# Case Study: A Three-Helix Minibinder on a tRNA 2-Thiouridine Synthesizing Protein

The target is tRNA 2-thiouridine synthesizing protein C from Desulfarculaceae, possibly a single domain of it.

Target sequence: MEGIERVCILVNEPQDSWEGLRSTLGLLVENLWGACFFIDTTIELPAEKSEEEFQENLEMLDDLEGECYTNVKANADRFEFLEYLSLEEMVEKIKTYQIIVPF

Starting minibinder, the first working design: DKEFEEVFKELLKIAKELYREYVLKDGDPEEYYRAFEEEVEELSEKYGGDDVEAVKKIFGRIFINN

Computed backbone of the complex, before any changes:
């Protein structure tokens, strides 16, 4: 496990929510340490995707030991495995990651 | 701190646009850093320099597949 890069994906637009989460899962499948941050945004799904699919992907991310945070309480209330942090707390978490993807 | 939040949100949007333009499309990360530094200098004129510098360090650690 030494040498695994810590990468986080930052999502700040509703239309990028699905692909941002999927990209985070892709990192974890590639044996990178990944996290997804939903920052000052609501979560919008493509017409073909359901709330249940988004929730299932969050659960999969948690199973793979990835992290998922938001500073919008409604997001955290809406989905399990999506933890609320203030923006200040999120920035401190983001600083612990070596690589940032402004998705 | 409203100024910090404004700086973070503005730089995140800028970083996202520059990342898509210079890293994802043609893979020239030097242009990302050059353009980003220019935007940071402009924001430093509008906001407190400490806040801008703190956020600048975050967005300097982008993923580059070279």
């Amino acid at each position: 496990m030494e040498g695994i890069e810590r990468v986080c994906i930052l999502v700040n637009e509703p239309q990028d929510s699905w692909e941002g989460l999927r990209s985070t899962l892709g990192l974890l499948v590639e044996n990178l340490w990944g996290a997804c941050f939903f920052i000052d945004t609501t979560i919008e799904l493509p017409a073909e995707k359901s709330e249940e699919e988004f929730q299932e992907n969050l659960e999969m991310l948690d199973d793979l030991e990835g992290e998922c945070y938001t500073n919008v309480k409604a997001n955290a209330d809406r989905f399990e495995f999506l933890e609320y942090l203030s923006l200040e707390e999120m920035v401190e978490k983001i600083k612990t990651y070596q690589i940032i993807v402004p998705f | 701190d409203k100024e910090f939040e404004e700086v973070f949100k503005e730089l995140l949007k800028i970083a996202k646009e520059l990342y898509r333009e210079y890293v994802l499309k043609d893979g020239d990360p030097e242009e990302y850093y050059r353009a980003f530094e220019e935007e940071v200098e402009e924001l430093s004129e509008k906001y407190g320099g400490d806040d801008v510098e703190a956020v600048k360090k975050i967005f300097g650690r982008i993923f580059i597949n070279n």

All structures and effects described here come from computation on modelled interfaces; none has been measured by experiment.

1. The first variant combines F4M, K16V and I62L, two changes in helix 1 and one in the C-terminal loop. The model suggests that together they leave affinity for the target far lower than before, so the working design stays as it is. In that design, Phe4 lies against the target's Val91, Ile62 against its Pro102, and Lys16 pairs with Asp16, hydrogen-bonds to Asn12 and covers Pro102 and Phe103. The variant's placement is too uncertain to read new contacts. Valine cannot replace lysine's charge, which may contribute, but the three changes are not separated.

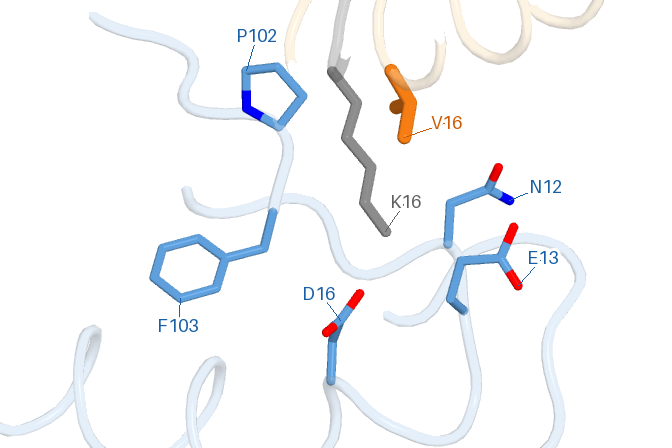
K16V, with the old side chain in gray, the new one in orange and the target's Asn12, Glu13, Asp16, Pro102 and Phe103 in blue. Throughout, dashed lines are the polar contacts of just the one model drawn; only those that persist from model to model count as bonds in the text.

2. The next variant carries one change in helix 1, F8Y. Prediction makes it a much worse binder, and it is set aside. Phe8 of the working design sits among the target's Ile39, Leu87 and Val91, all nonpolar. The model gives no dependable position for the tyrosine. A likely reason is that the added hydroxyl brings polarity and a little extra size to a greasy site.

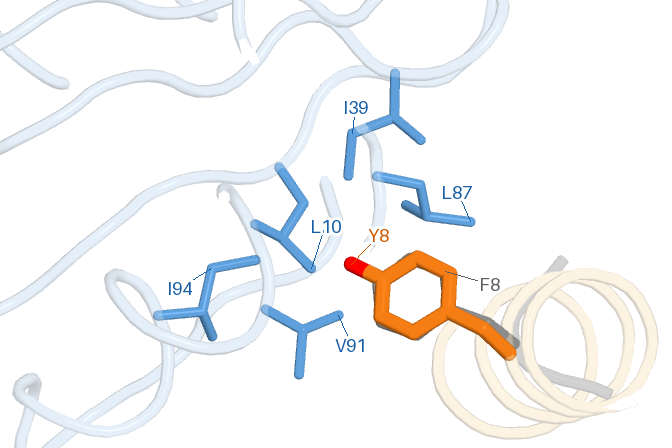
F8Y beside the target's Leu10, Ile39, Leu87, Val91 and Ile94.

3. Here A15M and K16Y in helix 1 come with R61G in the C-terminal loop. Within the binder, these changes greatly decrease its predicted affinity for the target, and none is kept. Ala15 touches the target's Pro102, and Lys16 has its contacts with Asn12, Asp16, Pro102 and Phe103. The side chain of Arg61 hydrogen-bonds to the backbone of Lys95 and Tyr97, while its own backbone pairs with Ile100. The new pose is unreliable. Glycine has no side chain to replace arginine's, a plausible part of the loss, though the variant cannot apportion it.

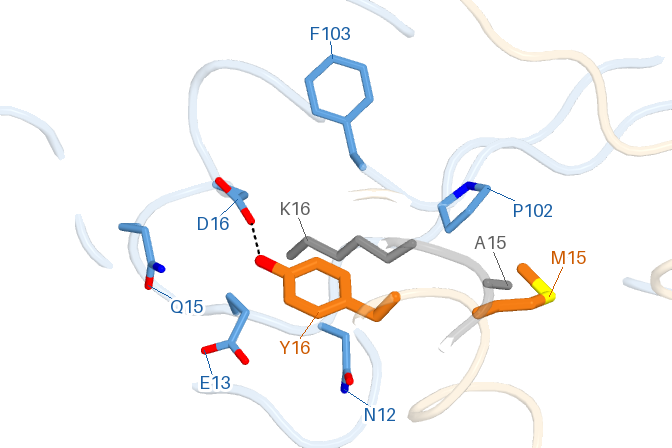
K16Y and A15M near the target's Asn12, Glu13, Gln15, Asp16, Pro102 and Phe103.

4. This variant pairs E10I in helix 1 with F36L in helix 2. The model suggests that the pair leaves affinity for the target higher than before, and both changes join the working design. Neither position has a steady contact with the target, before or after. The contacts therefore do not explain the gain. An effect on the binder's own fold is possible, but the prediction does not show one, nor which change matters.

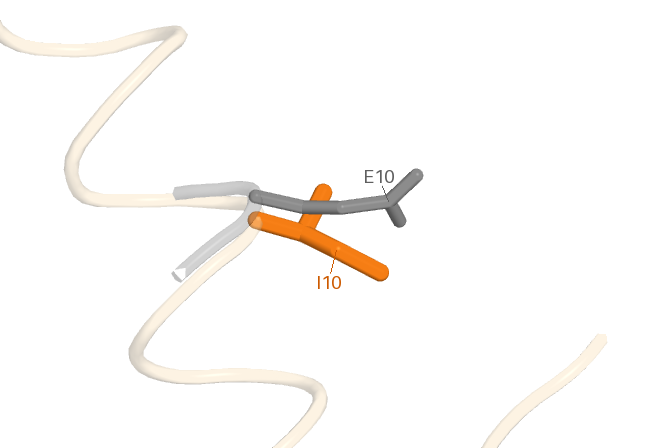
E10I in helix 1, with no target residue close enough to be drawn.

5. A single change follows in helix 1, R20L. It is predicted to be a worse binder, and Arg20 stays. That arginine forms a salt bridge with the target's Asp16 and hydrogen-bonds to the backbone of Phe103. Leucine, uncharged and nonpolar, has no steady contact with the target, and the binder's Leu12 also loses its touch on Pro102. The lost pairing with an acid probably accounts for much of the drop.

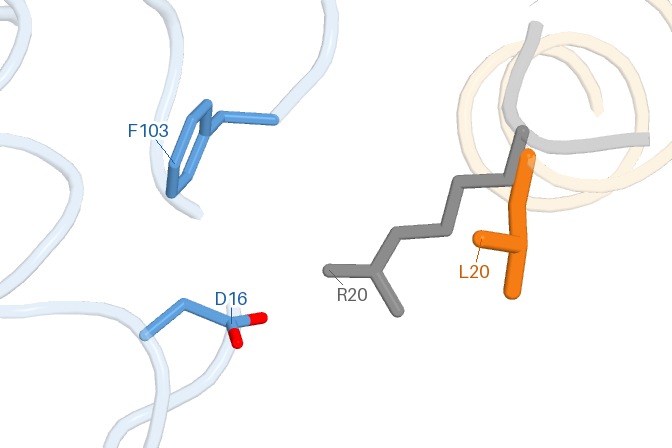
R20L near the target's Asp16 and Phe103.

6. E5R in helix 1 is joined by R61P in the C-terminal loop. Within the binder, the two changes strongly decrease its predicted affinity for the target, and the working design is unchanged. Glu5 lies on the target's Leu87 with its negative charge near that of Glu88. Arginine keeps the Leu87 contact and gains a salt bridge with Glu88. Proline at 61, however, loses the side-chain hydrogen bonds to the backbone of Lys95 and Tyr97, keeping only the backbone pairing with Ile100. Those losses may outweigh the new salt bridge, although the changes are tested only together.

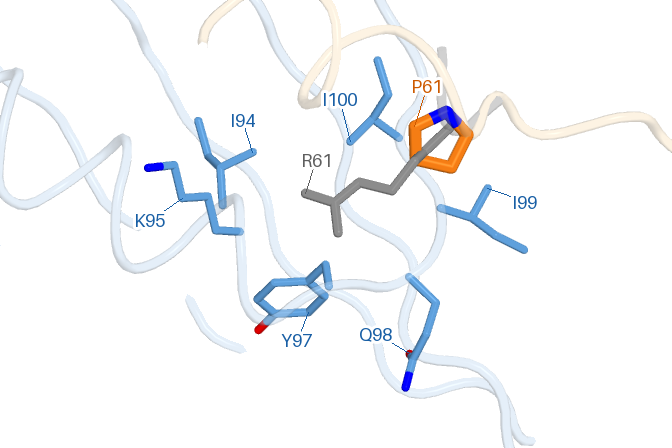
R61P near the target's Ile94, Lys95, Tyr97, Gln98, Ile99 and Ile100.

7. Three aromatic residues change at once: Y19W in helix 1, F59D in helix 3 and F63L in the C-terminal loop. The model suggests that this leaves affinity for the target far lower than before, and all three are dropped. Tyr19 covers the target's Val101 and Pro102, Phe59 rests on Leu10, and Phe63 makes only slight contact with Ile99. No trustworthy arrangement emerges for the replacements. A charged aspartate beside Leu10 is a poor chemical match and may contribute, but the other two changes cannot be cleared.

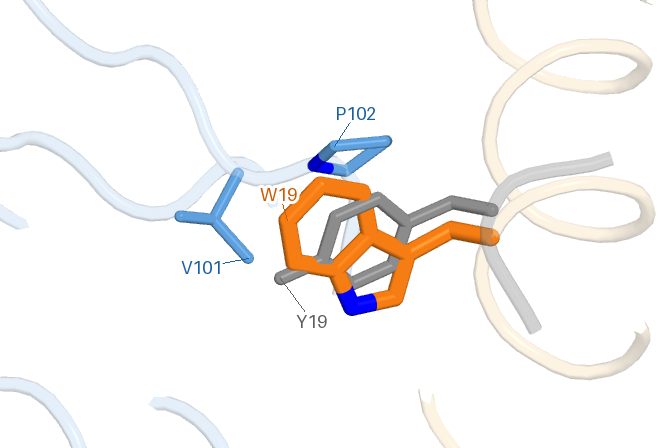
Y19W beside the target's Val101 and Pro102.

8. The variant N66Q alters the binder's last residue, in the C-terminal loop. It is predicted to be a better binder, and Gln66 is carried forward. Neither asparagine nor glutamine has a steady contact with the target. Nearby, Arg61 exchanges its hydrogen bond to the backbone of Lys95 for one to the backbone of Ile94, and now also touches Gln98. This modest rearrangement accompanies the gain, but does not establish its cause.

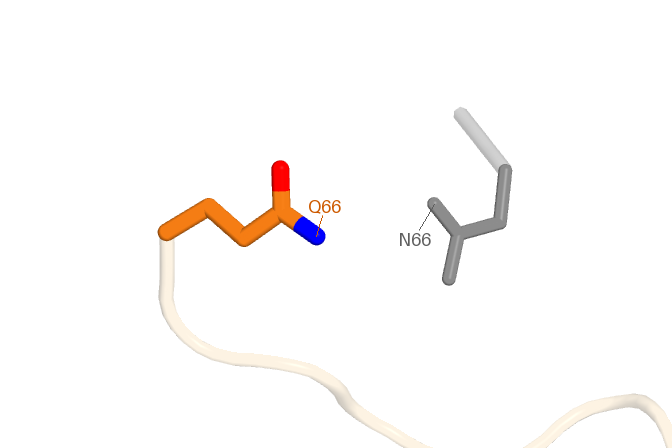
N66Q, with the old binder laid onto the new pose and no target residue close enough to be drawn.

9. Position 8 in helix 1 changes again, now as F8W. Within the binder, this change greatly decreases its predicted affinity for the target, and Phe8 remains. The phenylalanine still sits against the target's Ile39, Leu87 and Val91, while the tryptophan has no dependable placement. Tryptophan is aromatic but considerably larger, so limited room is a reasonable inference, and one that also fits the earlier tyrosine.

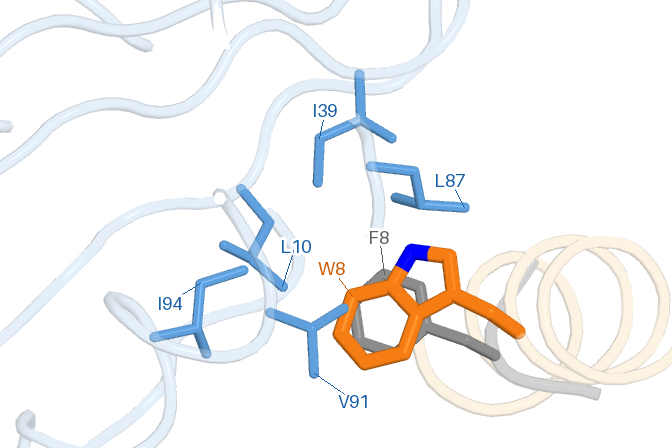
F8W beside the target's Leu10, Ile39, Leu87, Val91 and Ile94.

10. E5L in helix 1, E42K in helix 2 and F63R in the C-terminal loop arrive together. The model suggests that they leave affinity for the target higher than before, and all three enter the working design. Leu5 keeps the contact with the target's Leu87 and adds one with Glu88. Arg63 retains the contacts of Phe63 with Ile99 and Val101, and the backbone pairing with Ile100. Residue 42 has no steady target contact in either form. Removing a negative charge near Glu88 probably helps, but the gain belongs to the group.

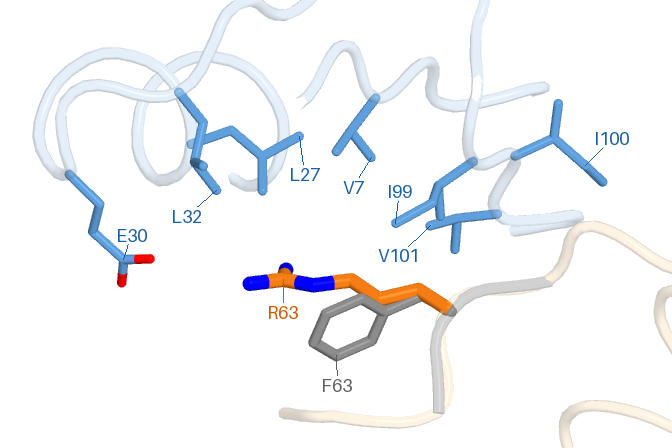
F63R near the target's Val7, Leu27, Glu30, Leu32, Ile99, Ile100 and Val101.

11. Y19R is a single change in helix 1. It is predicted to be a worse binder, and Tyr19 stays. Arginine still touches the target's Val101 and Pro102, but the C-terminal loop loosens: Arg61 loses its hydrogen bond to the backbone of Ile94, and Arg63 loses both its backbone pairing with Ile100 and its contact with Val101. Phe59 gains Leu10. Arginine gives up the aromatic ring and finds no acidic partner here, which may explain the drop.

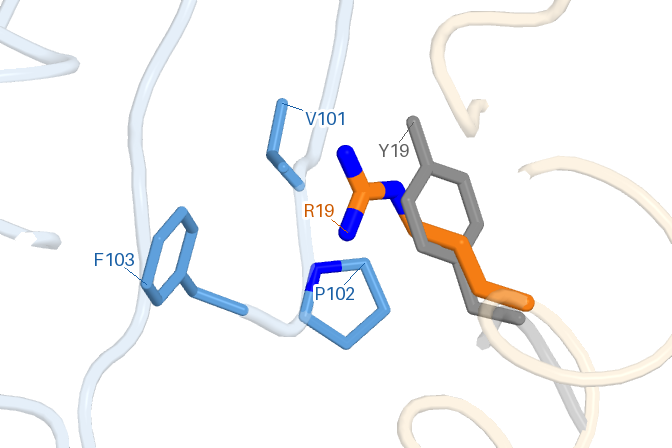
Y19R beside the target's Val101, Pro102 and Phe103.

12. The next change, P29L, lies at helix 2, away from the target. Within the binder, it decreases the predicted affinity for the target, and Pro29 is retained. Neither residue has a steady target contact. Elsewhere, Arg61 loses the backbone of Ile94, Ile62 loses Pro102, and Arg63 loses its backbone pairing with Ile100, while Phe59 gains Leu10. The weakened loop contacts fit the result, but how residue 29 influences them is not shown.

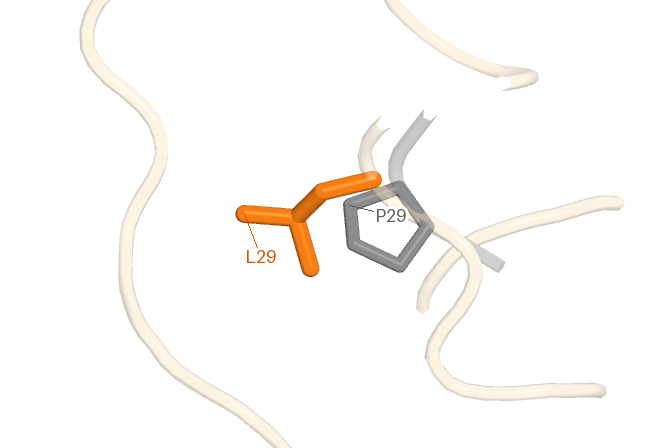
P29L at helix 2, with no target residue close enough to be drawn.

13. Y19R returns, this time with A54E in helix 3. The model suggests that the pair leaves affinity for the target lower than before, and neither change is kept. Glu54 gains a salt bridge with the target's Lys95, and Arg20 gains one with Glu13. Arg19 touches Pro102 and Phe103 but no longer Val101. Lys16 loses Pro102, Arg61 loses the backbone of Ile94, and Arg63 loses Val101. New charge pairs evidently do not offset the whole cost, though the effect of A54E alone remains unknown.

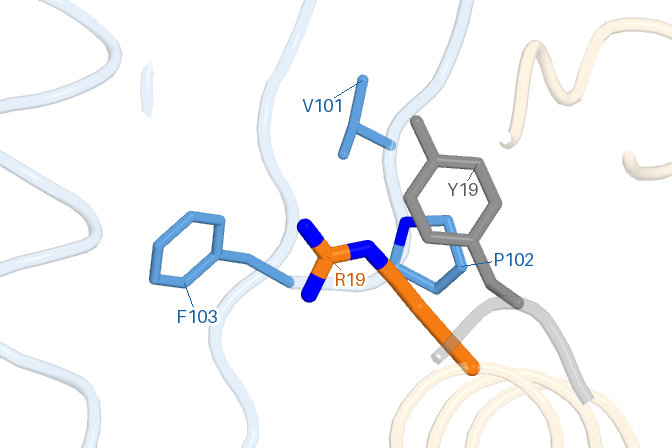
Y19R, from the variant that also carries A54E, beside the target's Val101, Pro102 and Phe103.

14. V40A trims a side chain in helix 2. It is predicted to be a worse binder, and Val40 stays. The residue has no steady target contact in either form. The loop shifts, however: Arg61 loses the backbone of Ile94 and its contact with Gln98, and Ile62 loses Pro102. Phe59 gains Leu10, and the binder's Ile64 gains Glu5 and Ile99 of the target. Alanine is smaller, so poorer packing inside the binder is possible, but the contacts do not prove it.

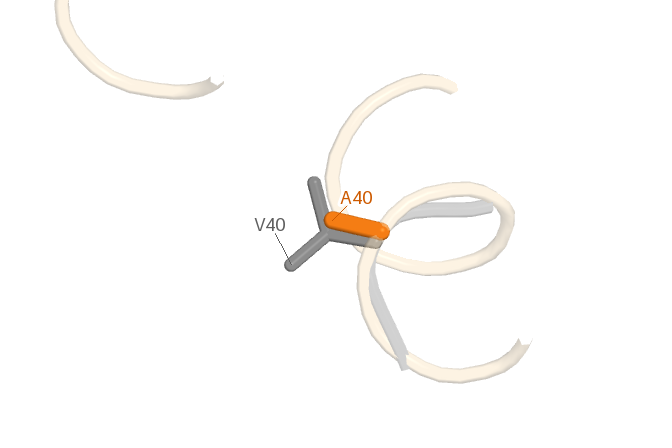
V40A in helix 2, with no target residue close enough to be drawn.

15. K16Y in helix 1 is combined with R61L and I62F in the C-terminal loop. Within the binder, these changes greatly decrease its predicted affinity for the target, and all are rejected. Lys16 and Arg61 supply polar contacts, to Asn12 and Asp16 and to the backbone of Ile94 and Tyr97 respectively, while Ile62 covers Pro102. The replacements have no reliable pose. Two positive charges disappear at once, a likely handicap, but no single change can be blamed.

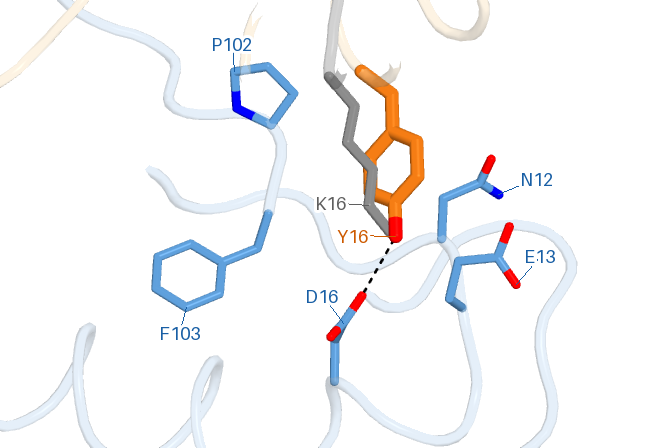
K16Y near the target's Asn12, Glu13, Asp16, Pro102 and Phe103.

16. L5M in helix 1 accompanies R63Q in the C-terminal loop. The model suggests that the two leave affinity for the target lower than before, and the working design keeps Leu5 and Arg63. Met5 holds Leu87 and Glu88 and even adds Val91. Gln63 retains only a faint contact with Ile99 and loses the backbone pairing with Ile100. Arg61 and Ile62 also lose contacts, with Ile94 and Gln98 and with Pro102. The loop seems the likelier source of the loss, though the pair is not separated.

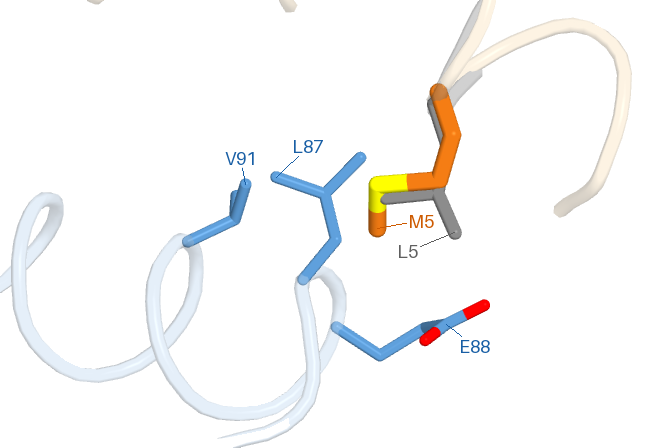
L5M beside the target's Leu87, Glu88 and Val91.

17. One change, L12K, falls in the middle of helix 1. It is predicted to be a much worse binder, and Leu12 is kept. The leucine touches the target's Leu10, Asn12, Ile39 and Pro102. Lysine gains a hydrogen bond to Asn12 but gives up Leu10 and Ile39; Phe8 also loses Leu87, and Tyr19 loses Val101. Putting a charge in a largely nonpolar site is the probable cause.

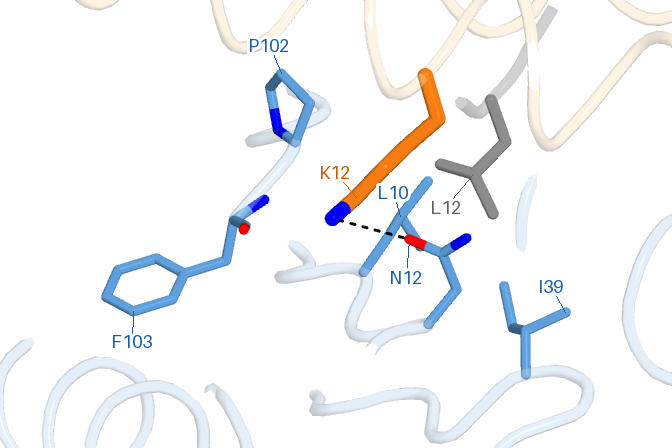
L12K beside the target's Leu10, Asn12, Ile39, Pro102 and Phe103.

18. F4Y and K16H in helix 1 join I62F in the C-terminal loop. Within the binder, the three changes strongly decrease its predicted affinity for the target, and none is carried forward. Tyr4 still rests on Val91. His16 touches Asn12, Glu13 and Phe103 and hydrogen-bonds to the backbone of Phe103, but loses the salt bridge with Asp16. Phe62 exchanges Pro102 for faint contact with Ile99 and Ile100. The lost charge pair may matter most, but this remains an inference from a combined variant.

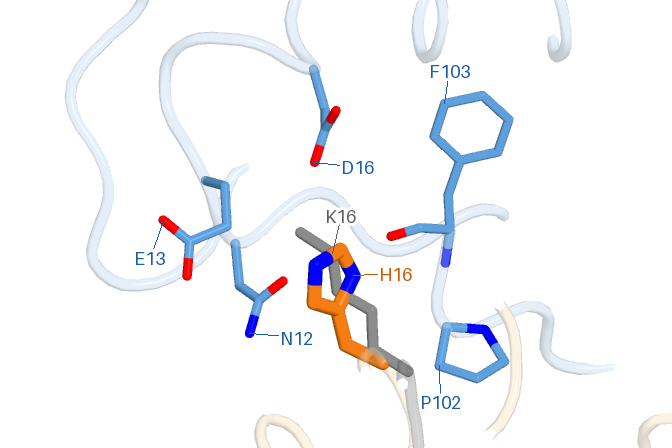
K16H near the target's Asn12, Glu13, Asp16, Pro102 and Phe103.

19. The last variant sets K13L beside R20K, both in helix 1. The model suggests that they leave affinity for the target lower than before, and the working design stands. Residue 13 makes only slight contact with Asn12 in either form. Lys20 keeps a positive charge but loses both the salt bridge with Asp16 and the hydrogen bond to the backbone of Phe103. Lysine is shorter than arginine, which may be why charge alone does not suffice.

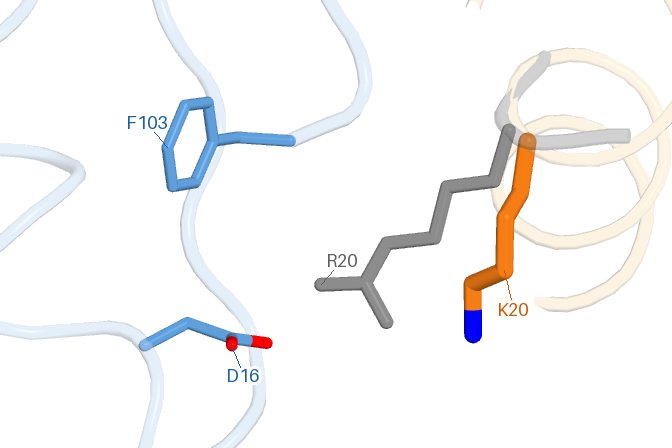
R20K near the target's Asp16 and Phe103.

The best design overall is therefore the one reached with E5L, E42K and F63R, which also carries E10I, F36L and N66Q. It is predicted to bind far better than the starting design, with a confidently modelled interface.

Final design: DKEFLEVFKILLKIAKELYREYVLKDGDPEEYYRALEEEVEKLSEKYGGDDVEAVKKIFGRIRINQ

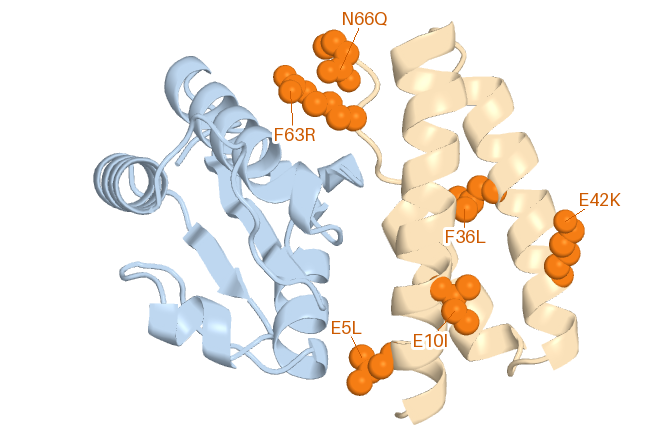
The whole final complex, with the target in pale blue, the binder in pale orange and the side chains that differ from the start as orange spheres.

**What this target wants from a binder**

The predictions favor a helix 1 with a nonpolar face and charged residues placed to meet the target's acids. Phe8 is the most sharply defined position: both tyrosine and tryptophan fare far worse alone. Leu12 should stay nonpolar, since lysine there is also costly. Tyr19 suits Val101 and Pro102 better than arginine does. At position 5, leucine belongs to an improved combination, near Leu87 and Glu88.

Arg20 is favored for Asp16 and the backbone of Phe103; leucine alone loses both contacts, as does lysine in a pair. Lys16 appears valuable for Asn12 and Asp16, but its replacements are tested only in groups. The same caution applies to Arg61, whose side chain reaches the target's backbone, to Ile62 against Pro102, and to Arg63 along Ile99 to Val101.

What to avoid is extra bulk or polarity at Phe8, charge at Leu12, and the loss of Arg20. Residues away from the interface also deserve care: P29L and V40A each lower predicted affinity, while N66Q raises it, without any of the three touching the target.